The starting design was a nanobody modelled against a DUF3558 domain-containing protein from Hyphomicrobiales, where it lay across a patch of strands and their adjoining loops.

Target sequence: MAGFASPGLAVDLSKLPNPLGGDWRAKSAAPDLVRFVCGTPACPPAGELAVAIRPAPDAARDQVIADPQGTLAGYEKGFKNNSANKACEFSDFTASKAGDTGSRVEMRGECPSGLTLMMATLFDKRQPGMVSIVASSMDGAKAGAVRARAIEAIGAALDAAP

Starting nanobody sequence: QLQLVESGGGLVQAGGSLRLSCTASGSASMMGWFRQGPGKEREFVAVIFISSGSTYYVDSVKGRFTISRDNAKNTLYLQMNSLKSEDTAVYYCAAKNRGADGYNYWGKGTRVTVSS

Predicted starting complex, target first:
């Protein structure tokens, strides 16, 4: 039962401008969770995007921000050992600085159905916790493009926050 | 280009067993089986991830079907036990290269008929 405090929010996901435009529609939106779906022939096949703000200890966030490459192997091991992530096979983990204040870890999931997950976790000094991005499609390149647009939208929202 | 050739389909009584084979002309990141029953859409049955060896199954076949491969022969198998009439379908071998648009290689299918 979720009777726990959410991390403070620099970004309100319920107010995130639709980063994808066109035929994408918000399916649900809350300050810490937004989902977009796209169900027309112009869309990425089975295209979906979920963005969530999730808890992370400040020390863990700060460590990934300070040394994204040095934390990557441990992040990958923990990610793959998490039972929530065992439905698909994950690979191509990369870590990079994101501007002066953040970092991100990106990875790819290949699922039994043929669905590809292009995922990212964003860490930023301005947002307690972390931001989880899951872009999915049967077409991995298009899922990757959706992930890239979501990363940009979150960066812009952070820059605009008070 | 990867070619996939299925074999082993046929007529079998309910409760019986069959083993399907799929010979591949090369390798892929994942290989599996789909099926299409009469009047139904094609559905996922089972997959094996080539590097990890991990296997996944649709719930309706868990405990009855086993996917495996022979690395030396580049051959994928589906052992089907305790067959039911609802398992009647054309079974397709499929493969996906990493990052491709869905399963991008398909065999022509082999028919399995389970009689009551």
């Amino acid at each position: 039962m979720a009777g726990f405090a959410s991390p403070g929010l620099a970004v309100d996901l319920s107010k995130l401008p639709n980063p994808l435009g066109g035929d994408w529609r918000a399916k649900s939106a809350a300050p810490d969770l937004v989902r977009f779906v796209c169900g027309t022939p112009a869309c990425p096949p089975a295209g979906e995007l979920a963005v969530a703000i999730r808890p992370a200890p400040d020390a863990a966030r700060d460590q990934v921000i300070a040394d994204p490459q040095g934390t990557l192997a441990g992040y990958e091991k923990g990610f793959k050992n998490n039972s929530a992530n065992k439905a698909c096979e994950f690979s191509d983990f990369t870590a990079s600085k994101a501007g002066d204040t953040g970092s991100r870890v990106e990875m790819r999931g290949e699922c039994p159905s043929g669905l590809t997950l292009m995922m990212a976790t964003l860490f930023d000094k301005r947002q307690p916790g972390m931001v989880s991005i899951v872009a999915s499609s049967m077409d991995g390149a298009k899922a990757g493009a959706v992930r890239a647009r979501a990363i940009e939208a979150i960066g812009a929202a952070l820059d605009a926050a008070p | 280009q990867l070619q996939l050739v299925e074999s082993g389909g046929g007529l079998v009584q309910a409760g019986g067993s069959l083993r399907l084979s799929c010979t591949a002309s090369g390798s892929a990141s994942m290989m599996g089986w789909f099926r299409q029953g009469p009047g139904k859409e094609r559905e996922f049955v089972a997959v094996i991830f080539i590097s990890s060896g991990s296997t996944y199954y649709v719930d309706s076949v868990k405990g009855r079907f086993t996917i495996s491969r022979d690395n030396a022969k580049n051959t994928l198998y589906l052992q089907m036990n305790s067959l039911k009439s609802e398992d009647t379908a054309v079974y397709y071998c499929a493969a996906k290269n990493r990052g491709a648009d869905g399963y991008n290689y398909w065999g022509k299918g082999t028919r399995v008929t389970v009689s009551s």

Residues are numbered sequentially along each chain, not by an antibody scheme. Binder residues F44, V47, Y56 and Y103 gathered around the target's P112. The binder's F49 rested against two target glutamates, E89 and E110, while its S52, S54 and Y56 hydrogen-bonded to the former and its K96 formed a salt bridge with the latter. The binder loop carrying R98, D101 and G102 reached the target's D92, M138 and D139. All structures and outcomes described here came from computation, not experiment. Each variant was made from, and compared with, the best design up to that point, called the working design.

With the mutation F49Y, the complex was predicted to form about as readily as before. Tyrosine stayed against the target's E89 and added hydrogen bonds to the backbone of A87 and E110, but the binder's Y56 lost its bond to the target's K86 backbone. Gain and loss may have cancelled, and phenylalanine was retained.

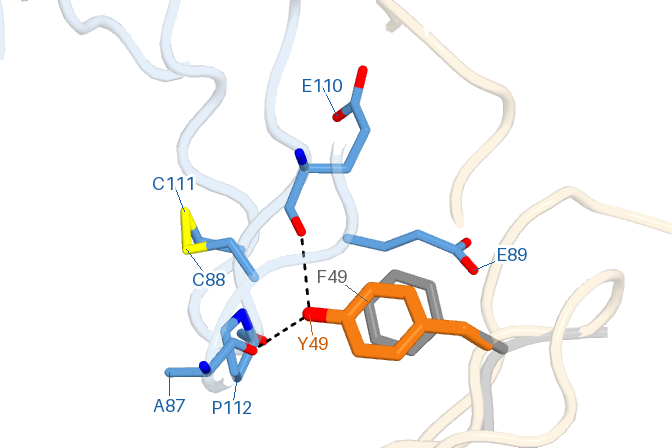
F49Y is shown near target residues A87, E89 and E110, with the old side chain gray, the new one orange and the target's residues blue. These views use one predicted model apiece and draw its polar contacts as dashes; only those that persist from model to model count as bonds in the text.

Modelling suggested that V47D greatly loosened binding. Valine had made a nonpolar contact with the target's P112, and with aspartate the nanobody could not be placed reliably. A proline ring offers a carboxylate little in exchange for the water it sheds, which probably explained the loss.

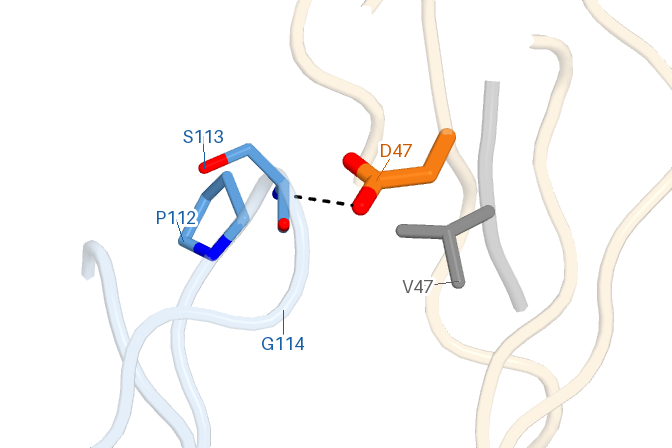
V47D is shown beside target residues P112, S113 and G114.

In the presence of Y56R, predicted binding appeared enhanced. Like tyrosine, arginine touched the target's P112 and hydrogen-bonded to its K86 backbone. It also bonded to the A87 backbone and replaced the hydrogen bond to E89 with a salt bridge. A long, positive side chain seemed well matched to backbone carbonyls lying beside an acid, and this variant became the working design.

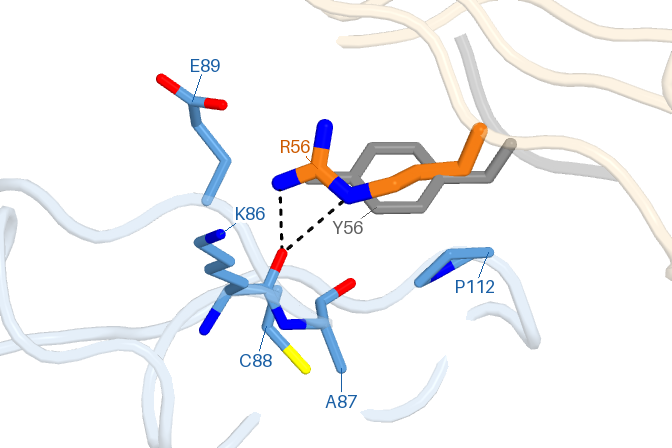
Y56R is shown with target residues K86, A87, E89 and P112.

R56D amounted to a large downgrade in computed binding. Aspartate still met the target's P112 but lost the bonds to K86, A87 and E89, presumably being too short and bearing the same charge as E89. New contacts from the binder's K96 to the target's G114, and from its G99 backbone to the target's E110, did not compensate.

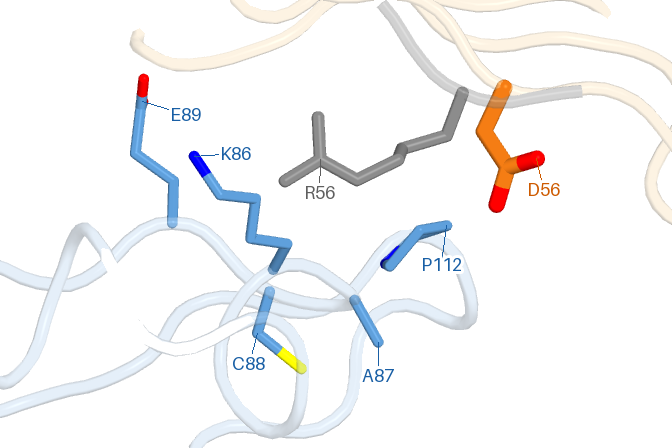
R56D is shown with target residues K86, A87, E89 and P112.

The G102R variant was predicted to lose much of its affinity. Glycine had shared a backbone-to-backbone hydrogen bond with the target's M138, whereas arginine left the binding arrangement uncertain. Such a close approach of main chains may have left no room for a side chain.

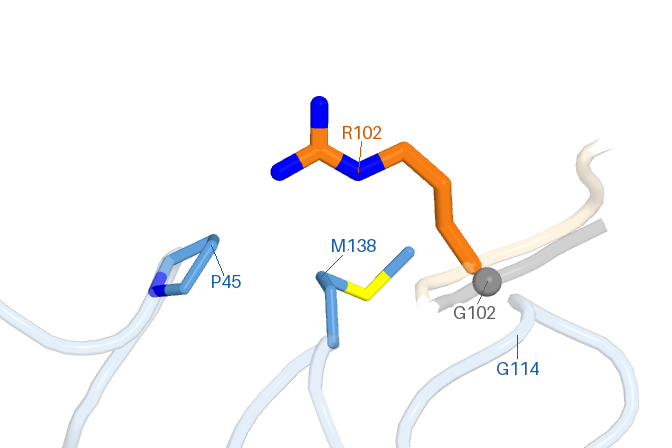
G102R is shown among target residues P45, G114 and M138.

The binder was next altered by F49H and G102S together, and its modelled grip was sharply loosened. No dependable complex emerged. Histidine may have covered the target's E89 and E110 less well, or serine may have disturbed the backbone bond to its M138, but the effects could not be separated.

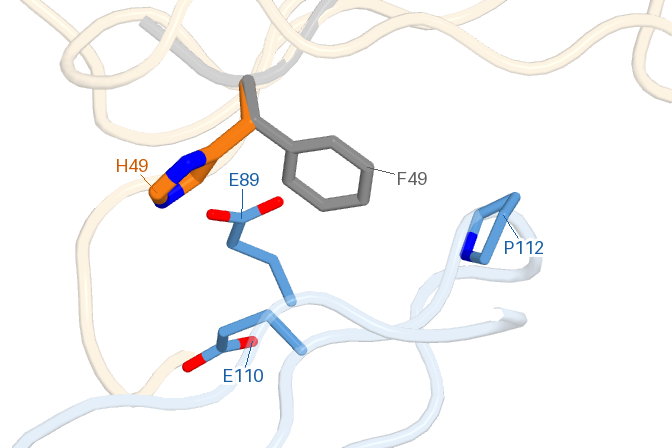
F49H, overlaid on the earlier design's pose, is shown with target residues E89, E110 and P112.

When the binder underwent R98D, the complex was expected to form far less readily. Arginine had hydrogen-bonded to the target's S91 and paired with its D92, despite the nearby positive charge of its R108. Aspartate gave no trustworthy pose, plausibly because it set one acid against another at D92.

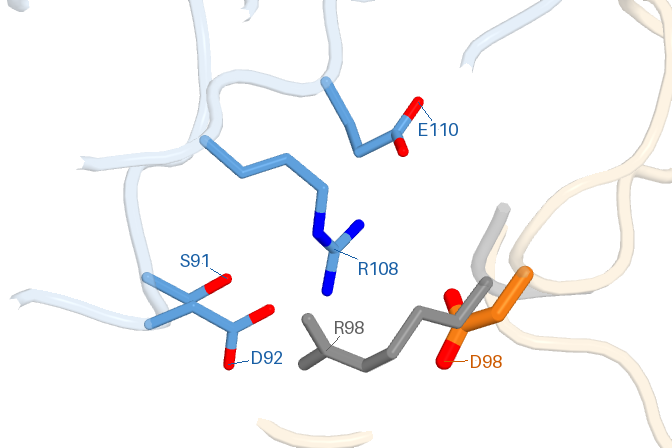
R98D is shown near target residues S91, D92 and R108.

The calculations suggested that F49I bound much more loosely than the working design. Phenylalanine had lain against the target's E89 and E110, and the isoleucine variant found no convincing placement. A branched aliphatic group was probably a poor substitute for a flat ring over these strand residues.

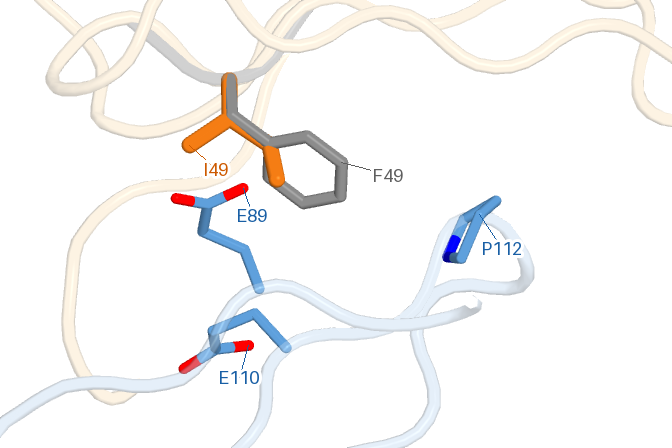
F49I, overlaid on the earlier design's pose, is shown with target residues E89, E110 and P112.

With R98L present, modelled binding appeared greatly diminished, and the nanobody's position was unresolved. Leucine removed the like charge near the target's R108 but could not bond to its S91 or D92. Since a neutral residue also fared badly, losing these polar contacts seemed costly even without charge reversal.

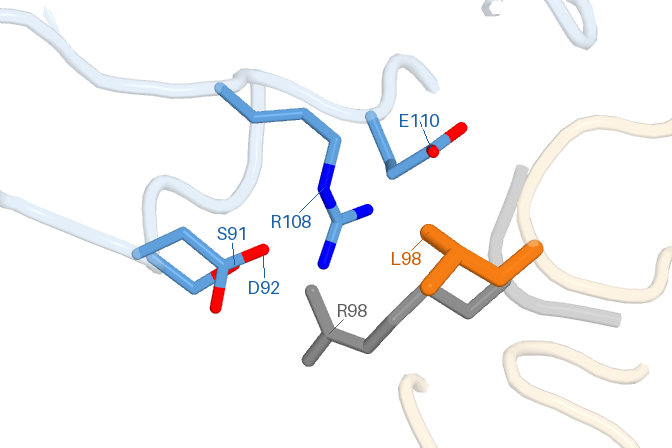
R98L is shown near target residues S91, D92 and R108.

The combination of F49W and R56L was a severe downgrade to predicted binding and yielded no reliable structure. Tryptophan may have been too bulky over the target's E89 and E110, and leucine could not reproduce arginine's salt bridge or hydrogen bonds. Either mutation, or both, could have been responsible.

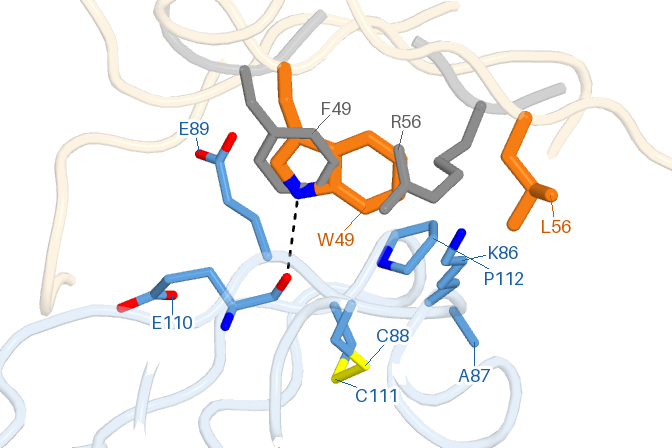
F49W and R56L are shown with target residues K86, E89, E110 and P112.

The G102E variant was computed to lose affinity heavily, with no credible pose in which to trace the backbone bond to the target's M138. Side chains of either charge had now fared poorly here, pointing to a need for glycine's small size or backbone freedom.

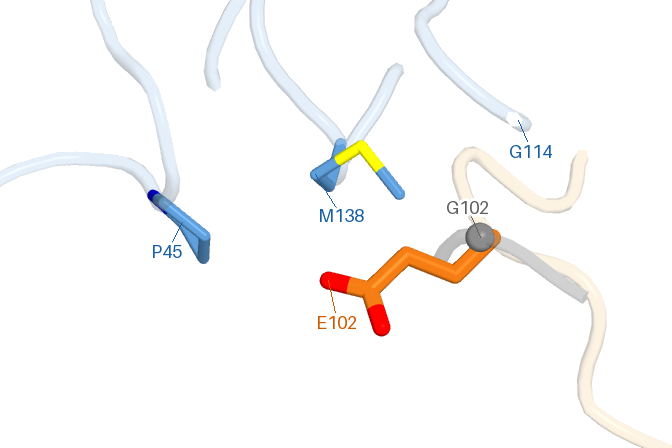
G102E, overlaid on the earlier design's pose, is shown among target residues P45, G114 and M138.

After the mutation Y103T, the binder's predicted grip was far weaker. Tyrosine had stretched along the target's P112, S113 and G114 and hydrogen-bonded to the P112 backbone. Threonine, which left the complex ill defined, also carries a hydroxyl but probably lacked the reach and surface to do the same.

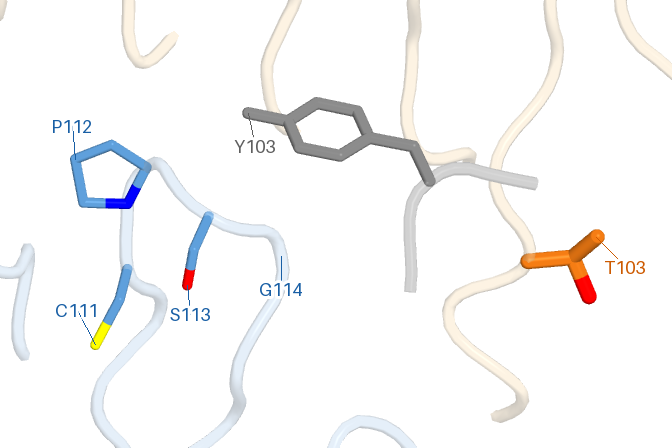
Y103T, overlaid on the earlier design's pose, is shown beside target residues P112, S113 and G114.

With D101N, the complex was predicted to form more readily. Aspartate had pressed against the target's D139, bringing negative charges together. Asparagine kept the contact with nearly the same shape and no charge, which most likely relieved the repulsion. The mutation joined Y56R in the working design.

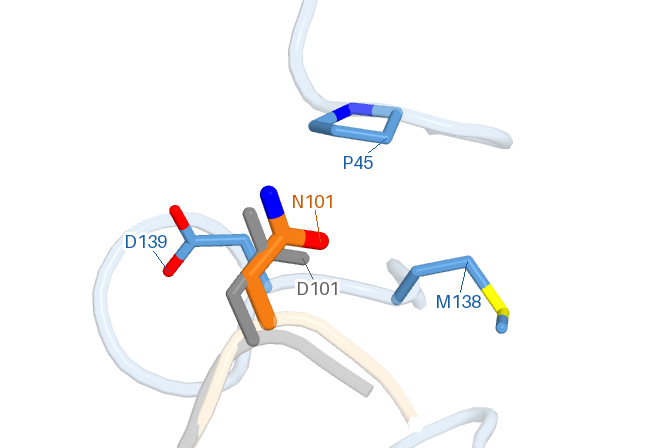
D101N is shown near target residues P45, M138 and D139.

The modelled complex suggested that R56I loosened binding. Isoleucine preserved the contact with the target's P112 but gave up the salt bridge to E89 and the backbone bonds to K86 and A87. Nonpolar contact alone apparently could not replace arginine's polar tip.

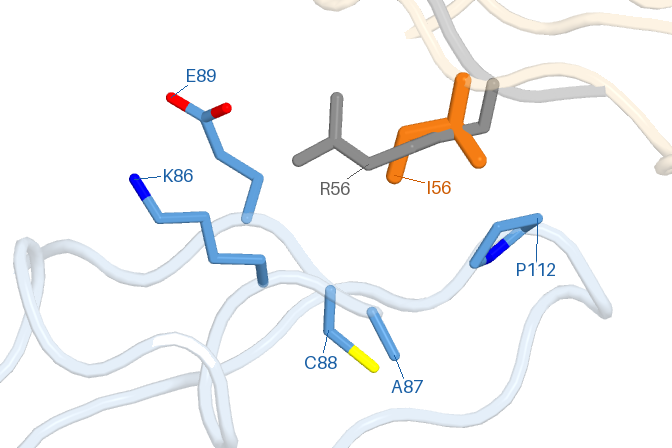
R56I is shown with target residues K86, A87, E89 and P112.

In the presence of both F49Y and R98K, computed binding appeared enhanced. Tyrosine lay against the target's E89 and E110 and added a hydrogen bond to the E110 backbone. Lysine kept the salt bridge to the target's D92 and still touched its R108, but without the close approach of like charges. The bond to the target's S91 was lost, as was that from the binder's R56 to the target's A87. F49Y alone had been neutral, which hinted at a benefit from lysine, but that comparison involved an earlier design and could not settle the credit. Both mutations were carried forward.

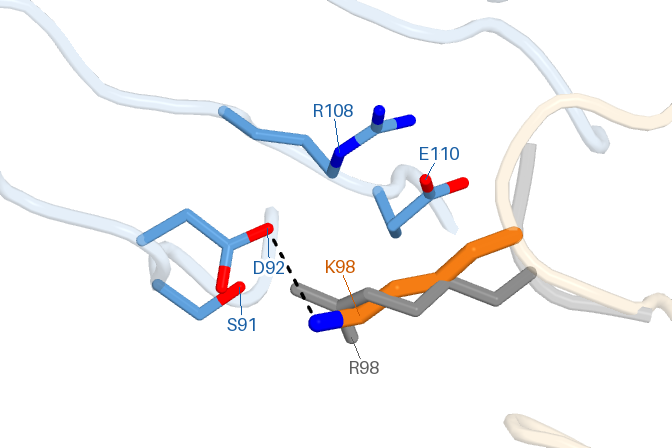
R98K is shown near target residues S91, D92 and R108.

Pairing K98N with Y103T was a steep downgrade to expected binding, and no well-defined complex resulted. Asparagine lacked the charge to pair with the target's D92, while threonine removed the ring lying along its P112 to G114. Because Y103T had already been very damaging alone, the cost of K98N remained unknown.

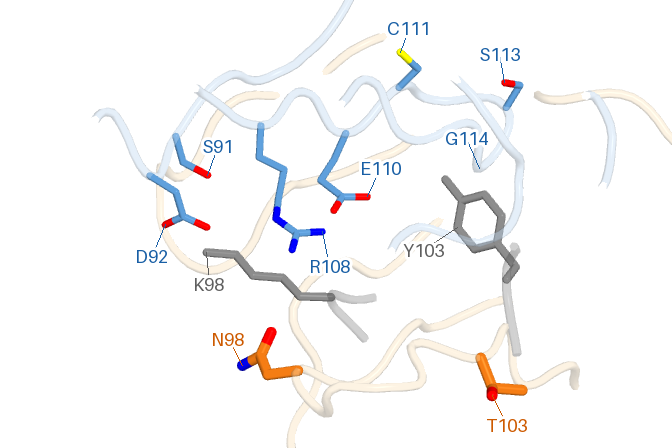
K98N and Y103T, overlaid on the earlier design's pose, are shown with target residues D92, R108, S113 and G114.

The variant carrying R56E and Y103L was predicted to lose a great deal of affinity and could not be positioned with confidence. Glutamate would have faced the target's E89 with a like charge in place of a salt bridge, and leucine lacked tyrosine's hydroxyl for the target's P112 backbone. Their separate contributions were unresolved.

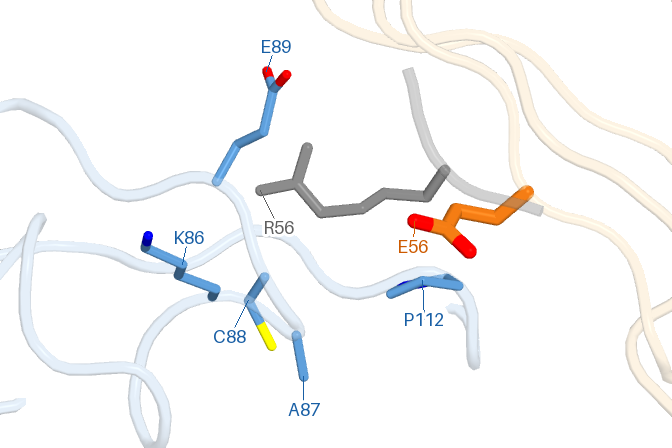
R56E is shown with target residues K86, C88, E89 and P112.

The best design overall carried F49Y, Y56R, R98K and D101N. Its predicted binding was far better than that of the starting nanobody, and its interface was modelled with confidence.

Final nanobody sequence: QLQLVESGGGLVQAGGSLRLSCTASGSASMMGWFRQGPGKEREFVAVIYISSGSTRYVDSVKGRFTISRDNAKNTLYLQMNSLKSEDTAVYYCAAKNKGANGYNYWGKGTRVTVSS

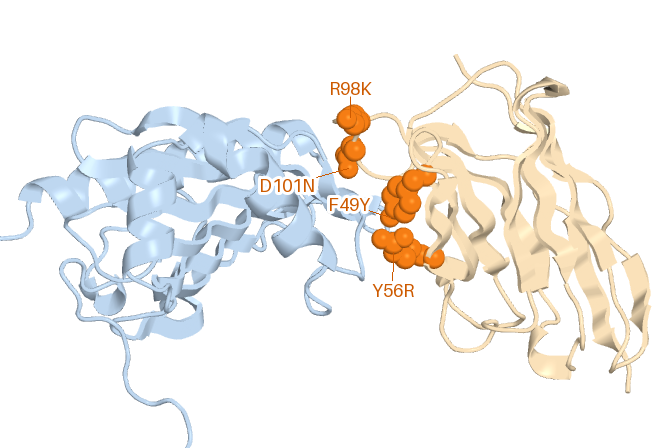
The whole final complex is shown with the target pale blue, the binder pale orange and the side chains that differ from the start as orange spheres.

The predictions favored a binder that surrounded the target's P112 with nonpolar and aromatic side chains, supplied by F44, V47 and Y103, and met the neighboring acids with positive ones. The binder's R56 paired with the target's E89 while bonding to the adjacent backbone, K96 paired with E110, and lysine or arginine at binder position 98 paired with D92. The binder's S52 and S54 added hydrogen bonds to E89, although they, like F44 and K96, were never varied. Elsewhere on the binder, the models preferred phenylalanine or tyrosine at 49, a neutral amide at 101 opposite the target's D139, and glycine at 102 against the target's M138 backbone. They disfavored acids at binder positions 47, 56, 98 and 101, aliphatic replacements at 49, 56 and 98, large side chains at 102, and loss of the tyrosine at 103.